# Side-chain changes in a nanobody designed against ThiS

The target is the sulfur carrier protein ThiS from the PVC group.

Target sequence: MTRKGMDEMKLTVNGEEHDHQGDGSIDALLEELGAKKEHTALMLNGTVIPSEDWNATTLKENDEIEMLVFVGGG

Starting nanobody, numbered sequentially along the chain: EVQLVESGGGLVQPGGSLTLSCAASGFTFSTYFMAWYRQAPGKKRELVAGVFRNGAALYMDSVKGRFTISRDNAKNSVYLQMNSLRAEDTAVYYCAAEGGLDPDQSYWGQGTLVTVSS

Here is the predicted structure of the unmutated complex.
């Protein structure tokens, strides 16, 4: 389904501009960046957001994200 | 050459405390997420605690309230204060530097053994 006039959301990810094409969810951002949810640590605007809180979090224009993929079991 | 050198491991009684230290060199320490991992015999390596560049921390559930991670960017060092130690905390503890979304940019120490036993 394509929304007419859908604008890119500009984010800063790890200090670099990222044009987010998704719905502003953390899950969509992870998919765009190829990061696995269970192996990712995320900080939004200076605050660590635990993975159990990601579904309740909506990203906004100019949000600053630090995302780190850590070594998991396996 | 990148080096991460852990210290502070040892034998401690249940309920005791230890402070682990990790001294880093050979890379721009202040730009890395720093972490402590552990691996007990016969188990997979697991993230224990991590600290972002700005000092914000995260912890695995079983160590919350007992362990504190911190960093000193001026000394290129990361620390793990371990309190109220339990036998299940026995493991080799590894310092790691995570370079963002590229796992090939991660660096590892050689580990320090923590044994919690009566």
């Amino acid at each position: 389904m394509t929304r007419k006039g859908m604008d890119e959301m500009k984010l800063t990810v790890n200090g670099e501009e990222h044009d987010h094409q998704g719905d502003g969810s953390i899950d969509a951002l992870l998919e765009e960046l190829g990061a696995k949810k269970e192996h990712t640590a995320l900080m939004l605007n200076g605050t660590v957001i635990p993975s159990e809180d990601w579904n309740a979090t909506t990203l906004k224009e100019n949000d600053e994200i630090e995302m780190l993929v850590f070594v998991g079991g396996g | 050459e990148v080096q991460l050198v852990e210290s502070g491991g040892g034998l401690v009684q249940p309920g005791g405390s230890l402070t682990l230290s990790c001294a880093a060199s050979g890379f721009t320490f202040s730009t890395y997420f720093m972490a402590w991992y552990r691996q007990a015999p016969g188990k997979k390596r697991e993230l224990v605690a991590g600290v972002f560049r700005n000092g914000a921390a995260l912890y695995m559930d079983s160590v919350k309230g007992r362990f504190t991670i911190s960093r000193d960017n001026a000394k290129n060092s990361v620390y793990l204060q371990m309190n109220s130690l339990r036998a299940e905390d026995t493991a080799v503890y590894y310092c790691a530097a995570e370079g963002g979304l590229d796992p090939d940019q991660s660096y590892w120490g050689q580990g320090t053994l923590v044994t919690v036993s009566s």

All structures and effects on binding described here come from calculation, not from experiment.

## 1. Phe52 to Met

Changing binder Phe52 to Met, in CDR2, gives a poorer predicted binder than the starting design. The phenyl ring lies against a largely nonpolar target patch formed by Ala41, Leu42, Met43, Val48, Glu66 and Leu68. No reliable binding geometry emerges with Met, suggesting that a flexible chain is a poor substitute for the flat ring.

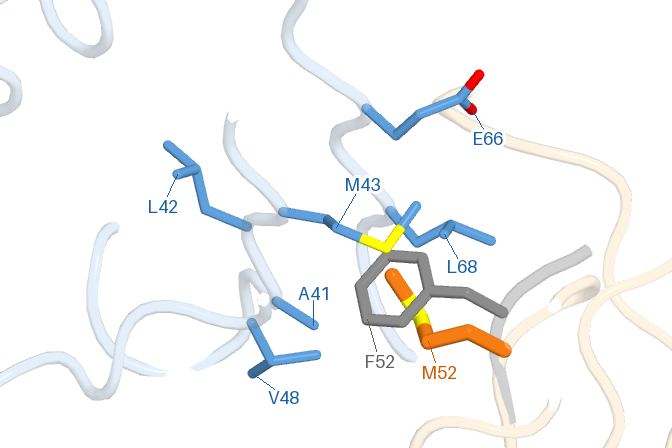
Phe52 to Met, with the old side chain in gray, the new one in orange, and target residues including Met43, Val48 and Leu68 in blue. Here and below, any dashes link polar atoms that lie close in one sampled model; the text follows the consensus of the predictions, so the two can differ.

## 2. Ala56 to Trp

The CDR2 change Ala56 to Trp ranks far worse. Alanine only grazes target Met43, Gly46 and Val48, and the Trp variant cannot be placed on the target with confidence. The indole may be too bulky for this edge of the interface.

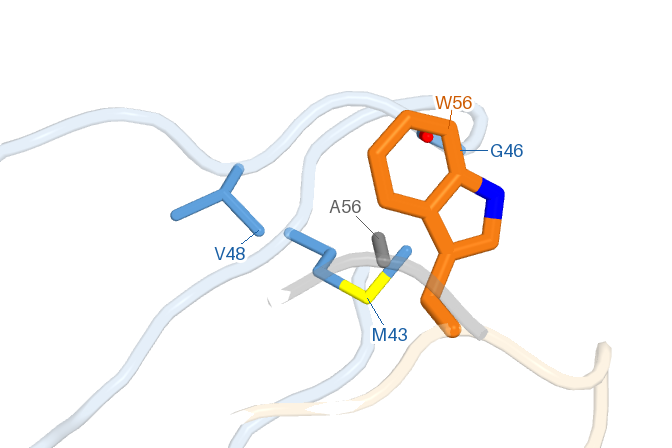
Ala56 to Trp beside target Met43, Gly46 and Val48.

## 3. Phe52 to Tyr

With Phe52 changed to Tyr, the nanobody is predicted to bind more weakly. The modelled complex is too uncertain to show new contacts, but the added hydroxyl may be hard to accommodate near target Met43, Val48 and Leu68. The starting sequence remains the working design.

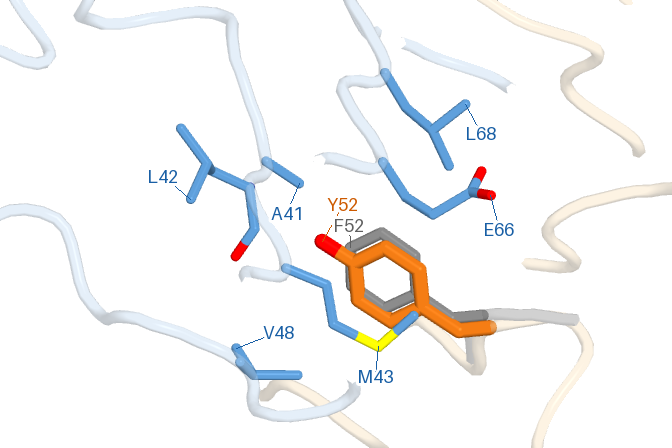
Phe52 to Tyr with target Ala41, Met43, Val48 and Leu68.

## 4. Leu58 to Val, Glu98 to Gln and Gly99 to Lys

This variant combines Leu58 to Val in CDR2 with Glu98 to Gln and Gly99 to Lys in CDR3. It ranks better and becomes the working design.

Val58 keeps the contact with target Val48 and adds Ala41. Whereas Glu98 rests against target Phe70, the neutral Gln98 meets Leu68 and hydrogen-bonds to the Val69 backbone. Lys99 brushes target Asn14, where glycine had no lasting contact. Binder Pro103 also gains contact with target Val71, while Gly100 loses its backbone hydrogen bond to Val69. No single change can be credited.

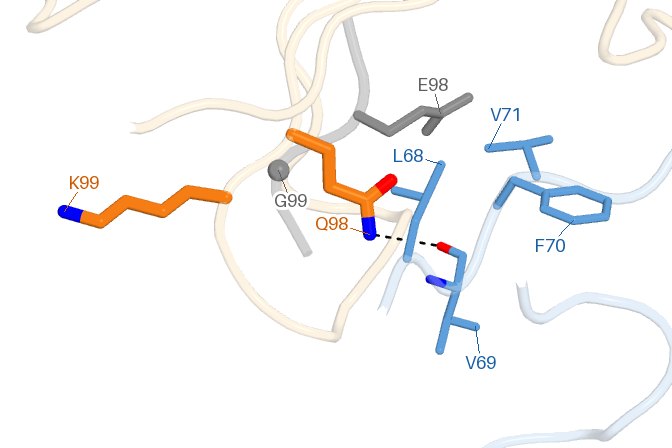
Glu98 to Gln and Gly99 to Lys near target Leu68, Val69, Phe70 and Val71.

## 5. Arg53 to Asn

Arg53 to Asn, in CDR2, leaves predicted binding about the same and is not kept. The salt bridge to target Glu66 disappears, and Asn53 finds no stable partner. Elsewhere, binder Leu101 gains target Val69 and binder Val58 loses Ala41. The charge pair therefore appears dispensable.

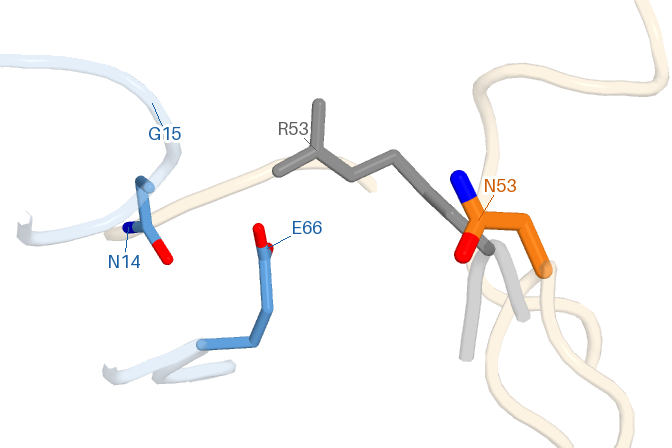
Arg53 to Asn with target Asn14, Gly15 and Glu66.

## 6. Arg53 to Leu and Gly100 to Ser

Pairing Arg53 to Leu with the CDR3 change Gly100 to Ser is disfavored by the calculation. The salt bridge to target Glu66 and glycine's faint contact with target Asn14 both go unreplaced. Since variant 5 tolerates losing the bridge, the cost may lie in a nonpolar residue at 53 or in reduced loop flexibility at 100. The contacts do not settle this.

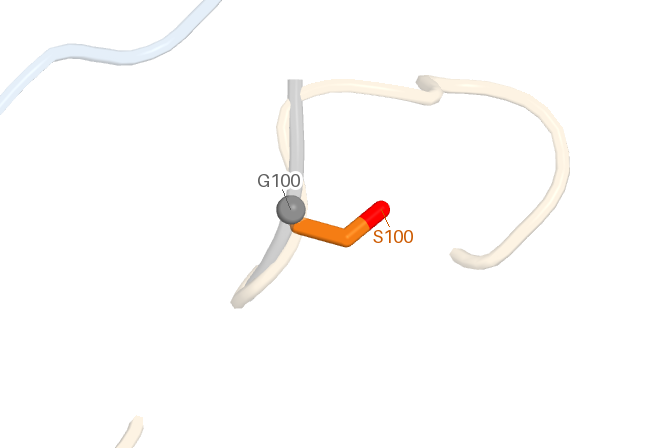
Gly100 to Ser, with no target residue near enough to be drawn.

## 7. Phe33 to Ile

Changing binder Phe33 to Ile, in CDR1, gives a variant predicted to bind more tightly, and it is carried forward. Both side chains sit against target Leu68. With Ile, binder Leu47 also reaches Leu68, and Arg53 settles against target Glu66 and hydrogen-bonds to it through its own backbone. The smaller hydrophobic residue may let its neighbors approach the target more closely.

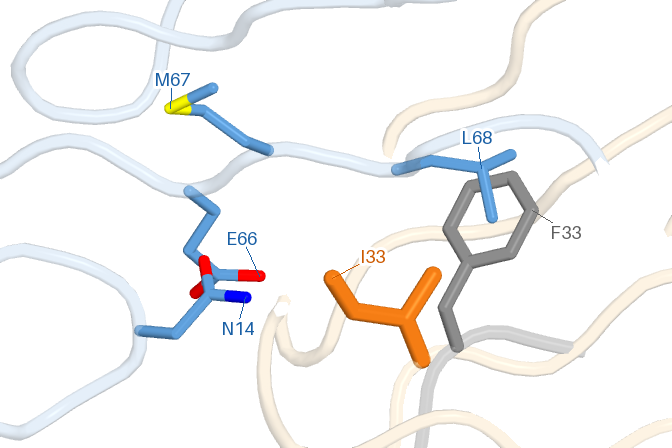
Phe33 to Ile beside target Glu66, Met67 and Leu68.

## 8. Leu101 to Ile

Leu101 to Ile, in CDR3, ranks about level with the working design and is not adopted. Ile retains target Leu33 and Met67 but gives up Val13, while the backbone of binder Gly100 gains a hydrogen bond to target Asn14. This hydrophobic patch seems to accept either isomer.

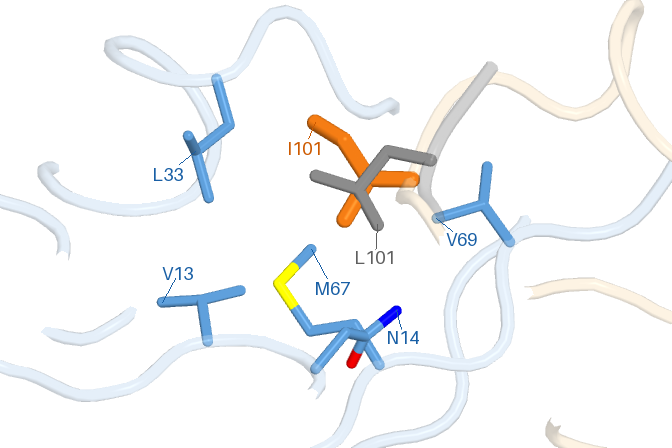
Leu101 to Ile with target Val13, Asn14, Leu33 and Met67.

## 9. Phe52 to Leu, Arg53 to Lys and Lys99 to Arg

Together, Phe52 to Leu, Arg53 to Lys and Lys99 to Arg give a far poorer predicted binder. In the working design, Phe52 covers the patch around target Met43, and the backbones of residues 53 and 99 hydrogen-bond to target Glu66 and Asn14, respectively. The variant yields no dependable complex. Both positive charges are conserved, so loss of the ring is a plausible cause, though it is not isolated.

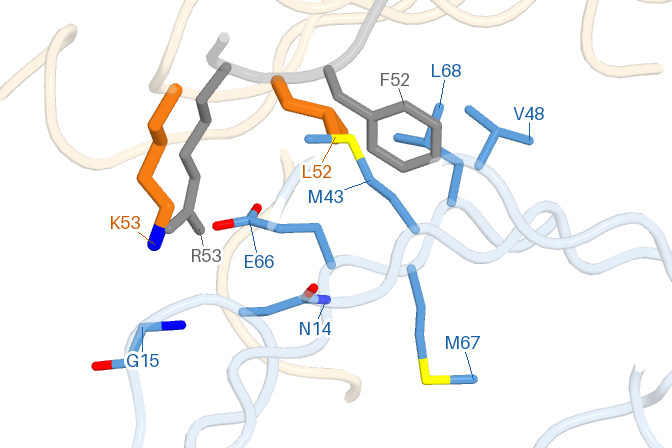
Phe52 to Leu and Arg53 to Lys near target Asn14, Met43, Glu66 and Leu68.

## 10. Leu101 to Ile and Ser106 to Ile

With Leu101 to Ile and Ser106 to Ile, both in CDR3, the nanobody is predicted to bind better, and both changes enter the working design. Residue 101 trades target Val13 for Val69 while holding Leu33 and Met67. Ile106 lightly touches target Val69 and Val71, where serine made no persistent contact. Binder Gln98 loses a hydrogen bond to the target Met67 backbone.

Because Ile101 alone is neutral in variant 8, the gain appears to depend on Ile106, perhaps through a more continuous nonpolar surface on the loop.

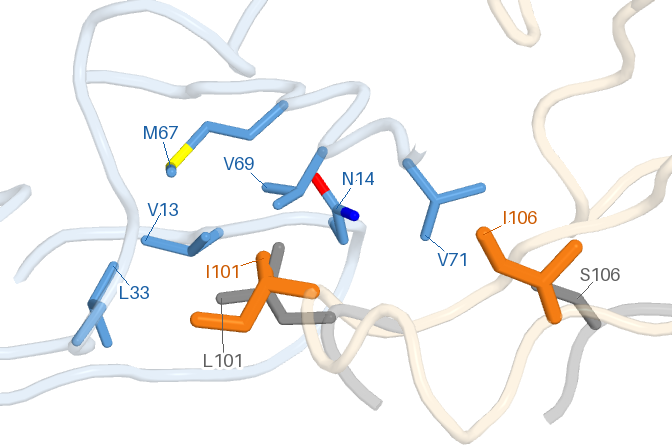
Leu101 to Ile and Ser106 to Ile with target Leu33, Met67, Val69 and Val71.

## 11. Phe52 to Val

The calculation strongly disfavors Phe52 to Val. Valine reaches only target Met43 and Glu66, losing Ala41, Leu42, Val48 and Leu68. Binder Arg53 also loses its packing and backbone hydrogen bond with Glu66, and Asn54 leaves Met43, although Val58 picks it up. A small hydrophobic residue apparently cannot span this patch.

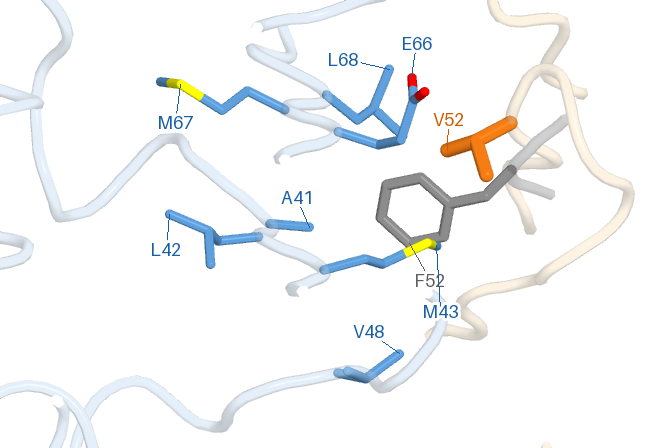
Phe52 to Val with target Ala41, Met43, Val48, Glu66 and Leu68.

## 12. Ala56 to Leu

The Ala56 to Leu variant is predicted to bind more weakly. Leucine presses on target Met43, where alanine only skims Met43 and Val48, but binder Phe52 loses target Leu68. As with Trp, added bulk may disturb the fit of CDR2.

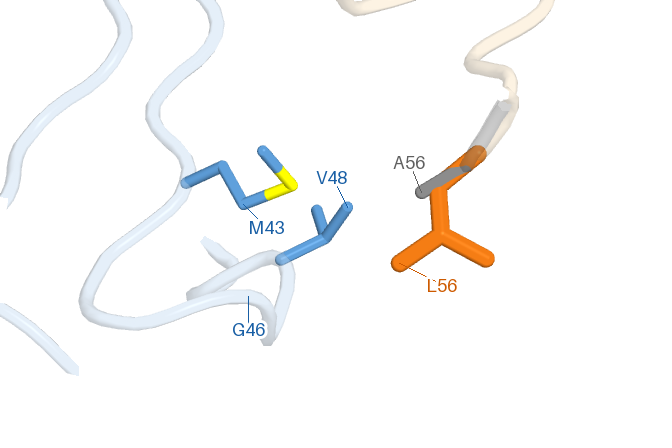
Ala56 to Leu beside target Met43, Gly46 and Val48.

## 13. Ala56 to Tyr and Ile101 to Leu

Combining Ala56 to Tyr with Ile101 to Leu ranks far worse. Tyr56 rests on target Val48, and Leu101 keeps target Leu33 and Met67 but not Val69. Binder Tyr37, Leu47 and Phe52 lose target Phe70, Leu68 and Leu42, respectively. These scattered losses fit a large residue at 56 shifting the nanobody, although Leu101 may contribute.

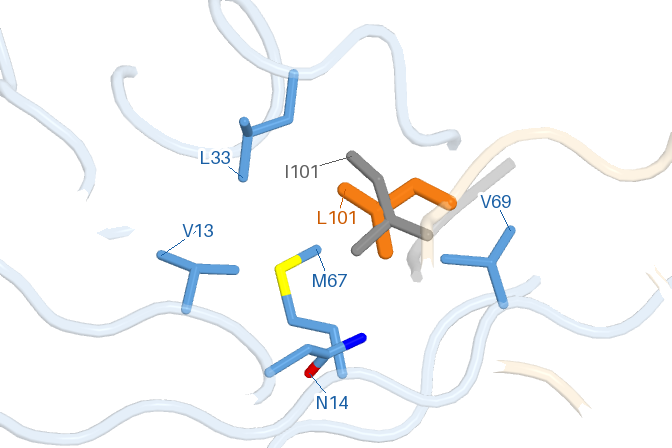
Ile101 to Leu with target Leu33, Met67 and Val69.

## 14. Phe52 to Asn

Changing Phe52 to Asn gives a variant predicted to bind far more weakly. Asn hydrogen-bonds to target Glu66 but otherwise keeps only Met43. Binder Ile33 gains target Asn14 and Glu66, while Arg53 loses its backbone bond to Glu66. Framework Tyr37 leaves target Phe70 and moves its hydrogen bond from the Val71 backbone to that of Val69. The new polar contacts seem unable to replace the ring's broad coverage.

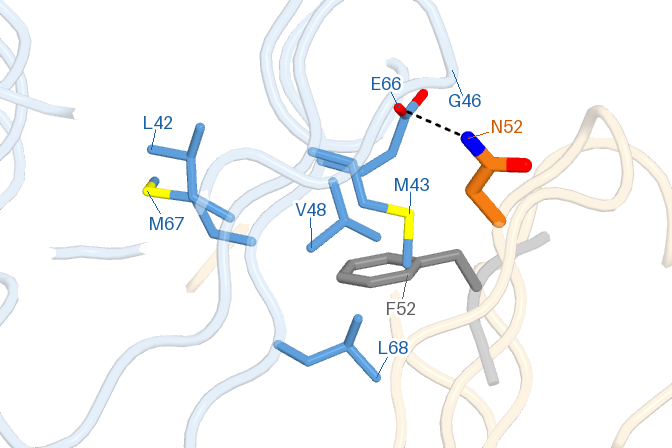
Phe52 to Asn near target Met43, Val48, Glu66 and Leu68.

## 15. Asn54 to Gly, Ile101 to Leu and Pro103 to Thr

A variant carrying Asn54 to Gly in CDR2, with Ile101 to Leu and Pro103 to Thr in CDR3, ranks worse. Residue 54 loses target Met43 and residue 101 loses target Val69. Thr103 keeps proline's contact with Val71 and adds Val69. Lost packing or looser loops could be responsible, but the changes cannot be separated.

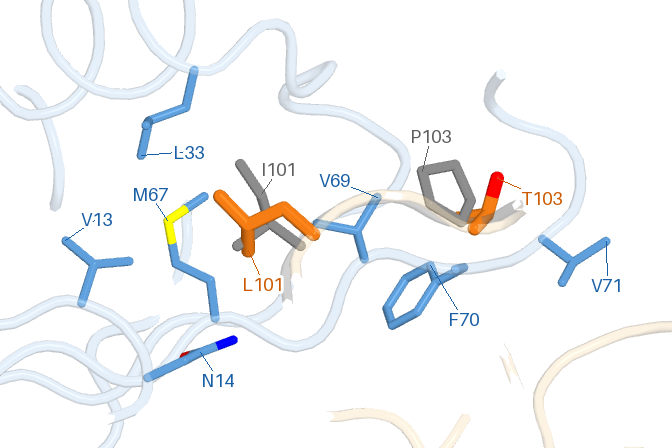
Ile101 to Leu and Pro103 to Thr with target Leu33, Met67, Val69 and Val71.

## 16. Arg53 to Thr

Arg53 to Thr is favored by the calculation and joins the working design. Threonine preserves the packing and backbone hydrogen bond with target Glu66, and replaces the salt bridge with a side-chain hydrogen bond. A short hydroxyl-bearing residue may engage the carboxylate at less cost in flexibility than arginine. Asn and Leu, tried in an earlier design, do not hold Glu66.

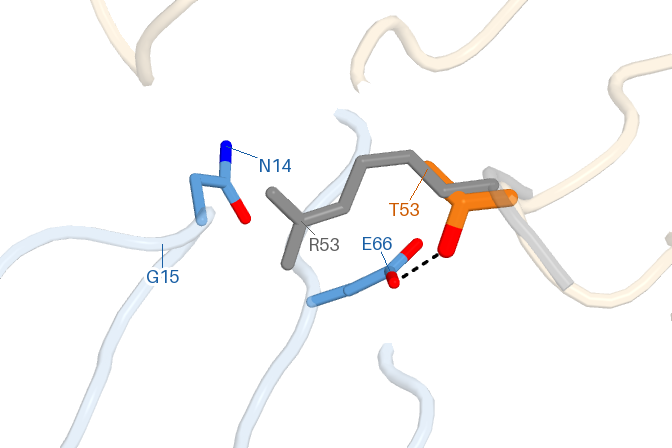
Arg53 to Thr with target Asn14, Gly15 and Glu66.

## 17. Gly50 to Leu, Ile101 to Leu and Ile106 to Leu

Changing Gly50 to Leu in CDR2, along with Ile101 to Leu and Ile106 to Leu, gives a poorer predicted binder. Leu50 lies against target Ala41 and Leu68, where glycine scarcely meets Leu68. However, binder Leu47 and Phe52 both lose Leu68, and Tyr37 loses target Phe70. Residues 101 and 106 no longer reach target Val69. Leu50 may crowd its neighbors, though the CDR3 changes could share the cost.

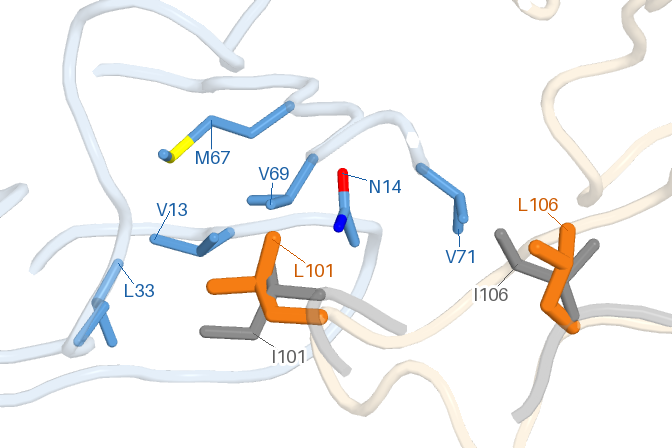
Ile101 to Leu and Ile106 to Leu near target Leu33, Met67, Val69 and Val71.

## The final design and what the predictions favor

Variant 16 is the best overall. It ranks far better than the start, and its interface is predicted with confidence. It carries Phe33 to Ile, Arg53 to Thr, Leu58 to Val, Glu98 to Gln, Gly99 to Lys, Leu101 to Ile and Ser106 to Ile.

Final sequence: EVQLVESGGGLVQPGGSLTLSCAASGFTFSTYIMAWYRQAPGKKRELVAGVFTNGAAVYMDSVKGRFTISRDNAKNSVYLQMNSLRAEDTAVYYCAAQKGIDPDQIYWGQGTLVTVSS

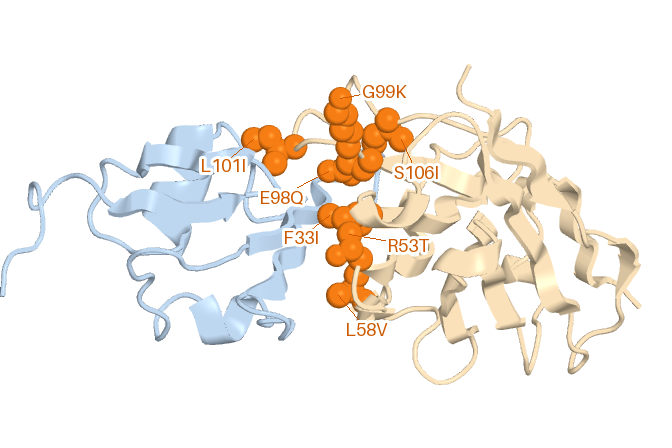
The final complex, with the target in pale blue, the binder in pale orange and side chains that differ from the start as orange spheres.

The predictions favor a mostly hydrophobic binding surface, with Phe at binder position 52 spanning the patch around target Met43, Val48 and Leu68. Aliphatic binder residues extend this surface: Ile33 and Leu47 on target Leu68, Val58 on Ala41 and Val48, and Ile101 on Leu33, Met67 and Val69, preferably paired with Ile106. Binder Pro103 and framework Tyr37, Lys44, Arg45 and Trp108 line the target stretch from Val69 to Gly73, with Tyr37 and Arg45 hydrogen-bonding to its backbone. Short polar residues suit the CDR2 turn, where Thr53 bonds to target Glu66 without needing a charge and Asn54 bonds to the target Gly46 backbone.

The calculation disfavors every tested replacement of Phe52 and every tested enlargement of Ala56. With less certainty, it also argues against bulk at position 50, where new contacts come with the loss of established packing on target Leu68 and Phe70.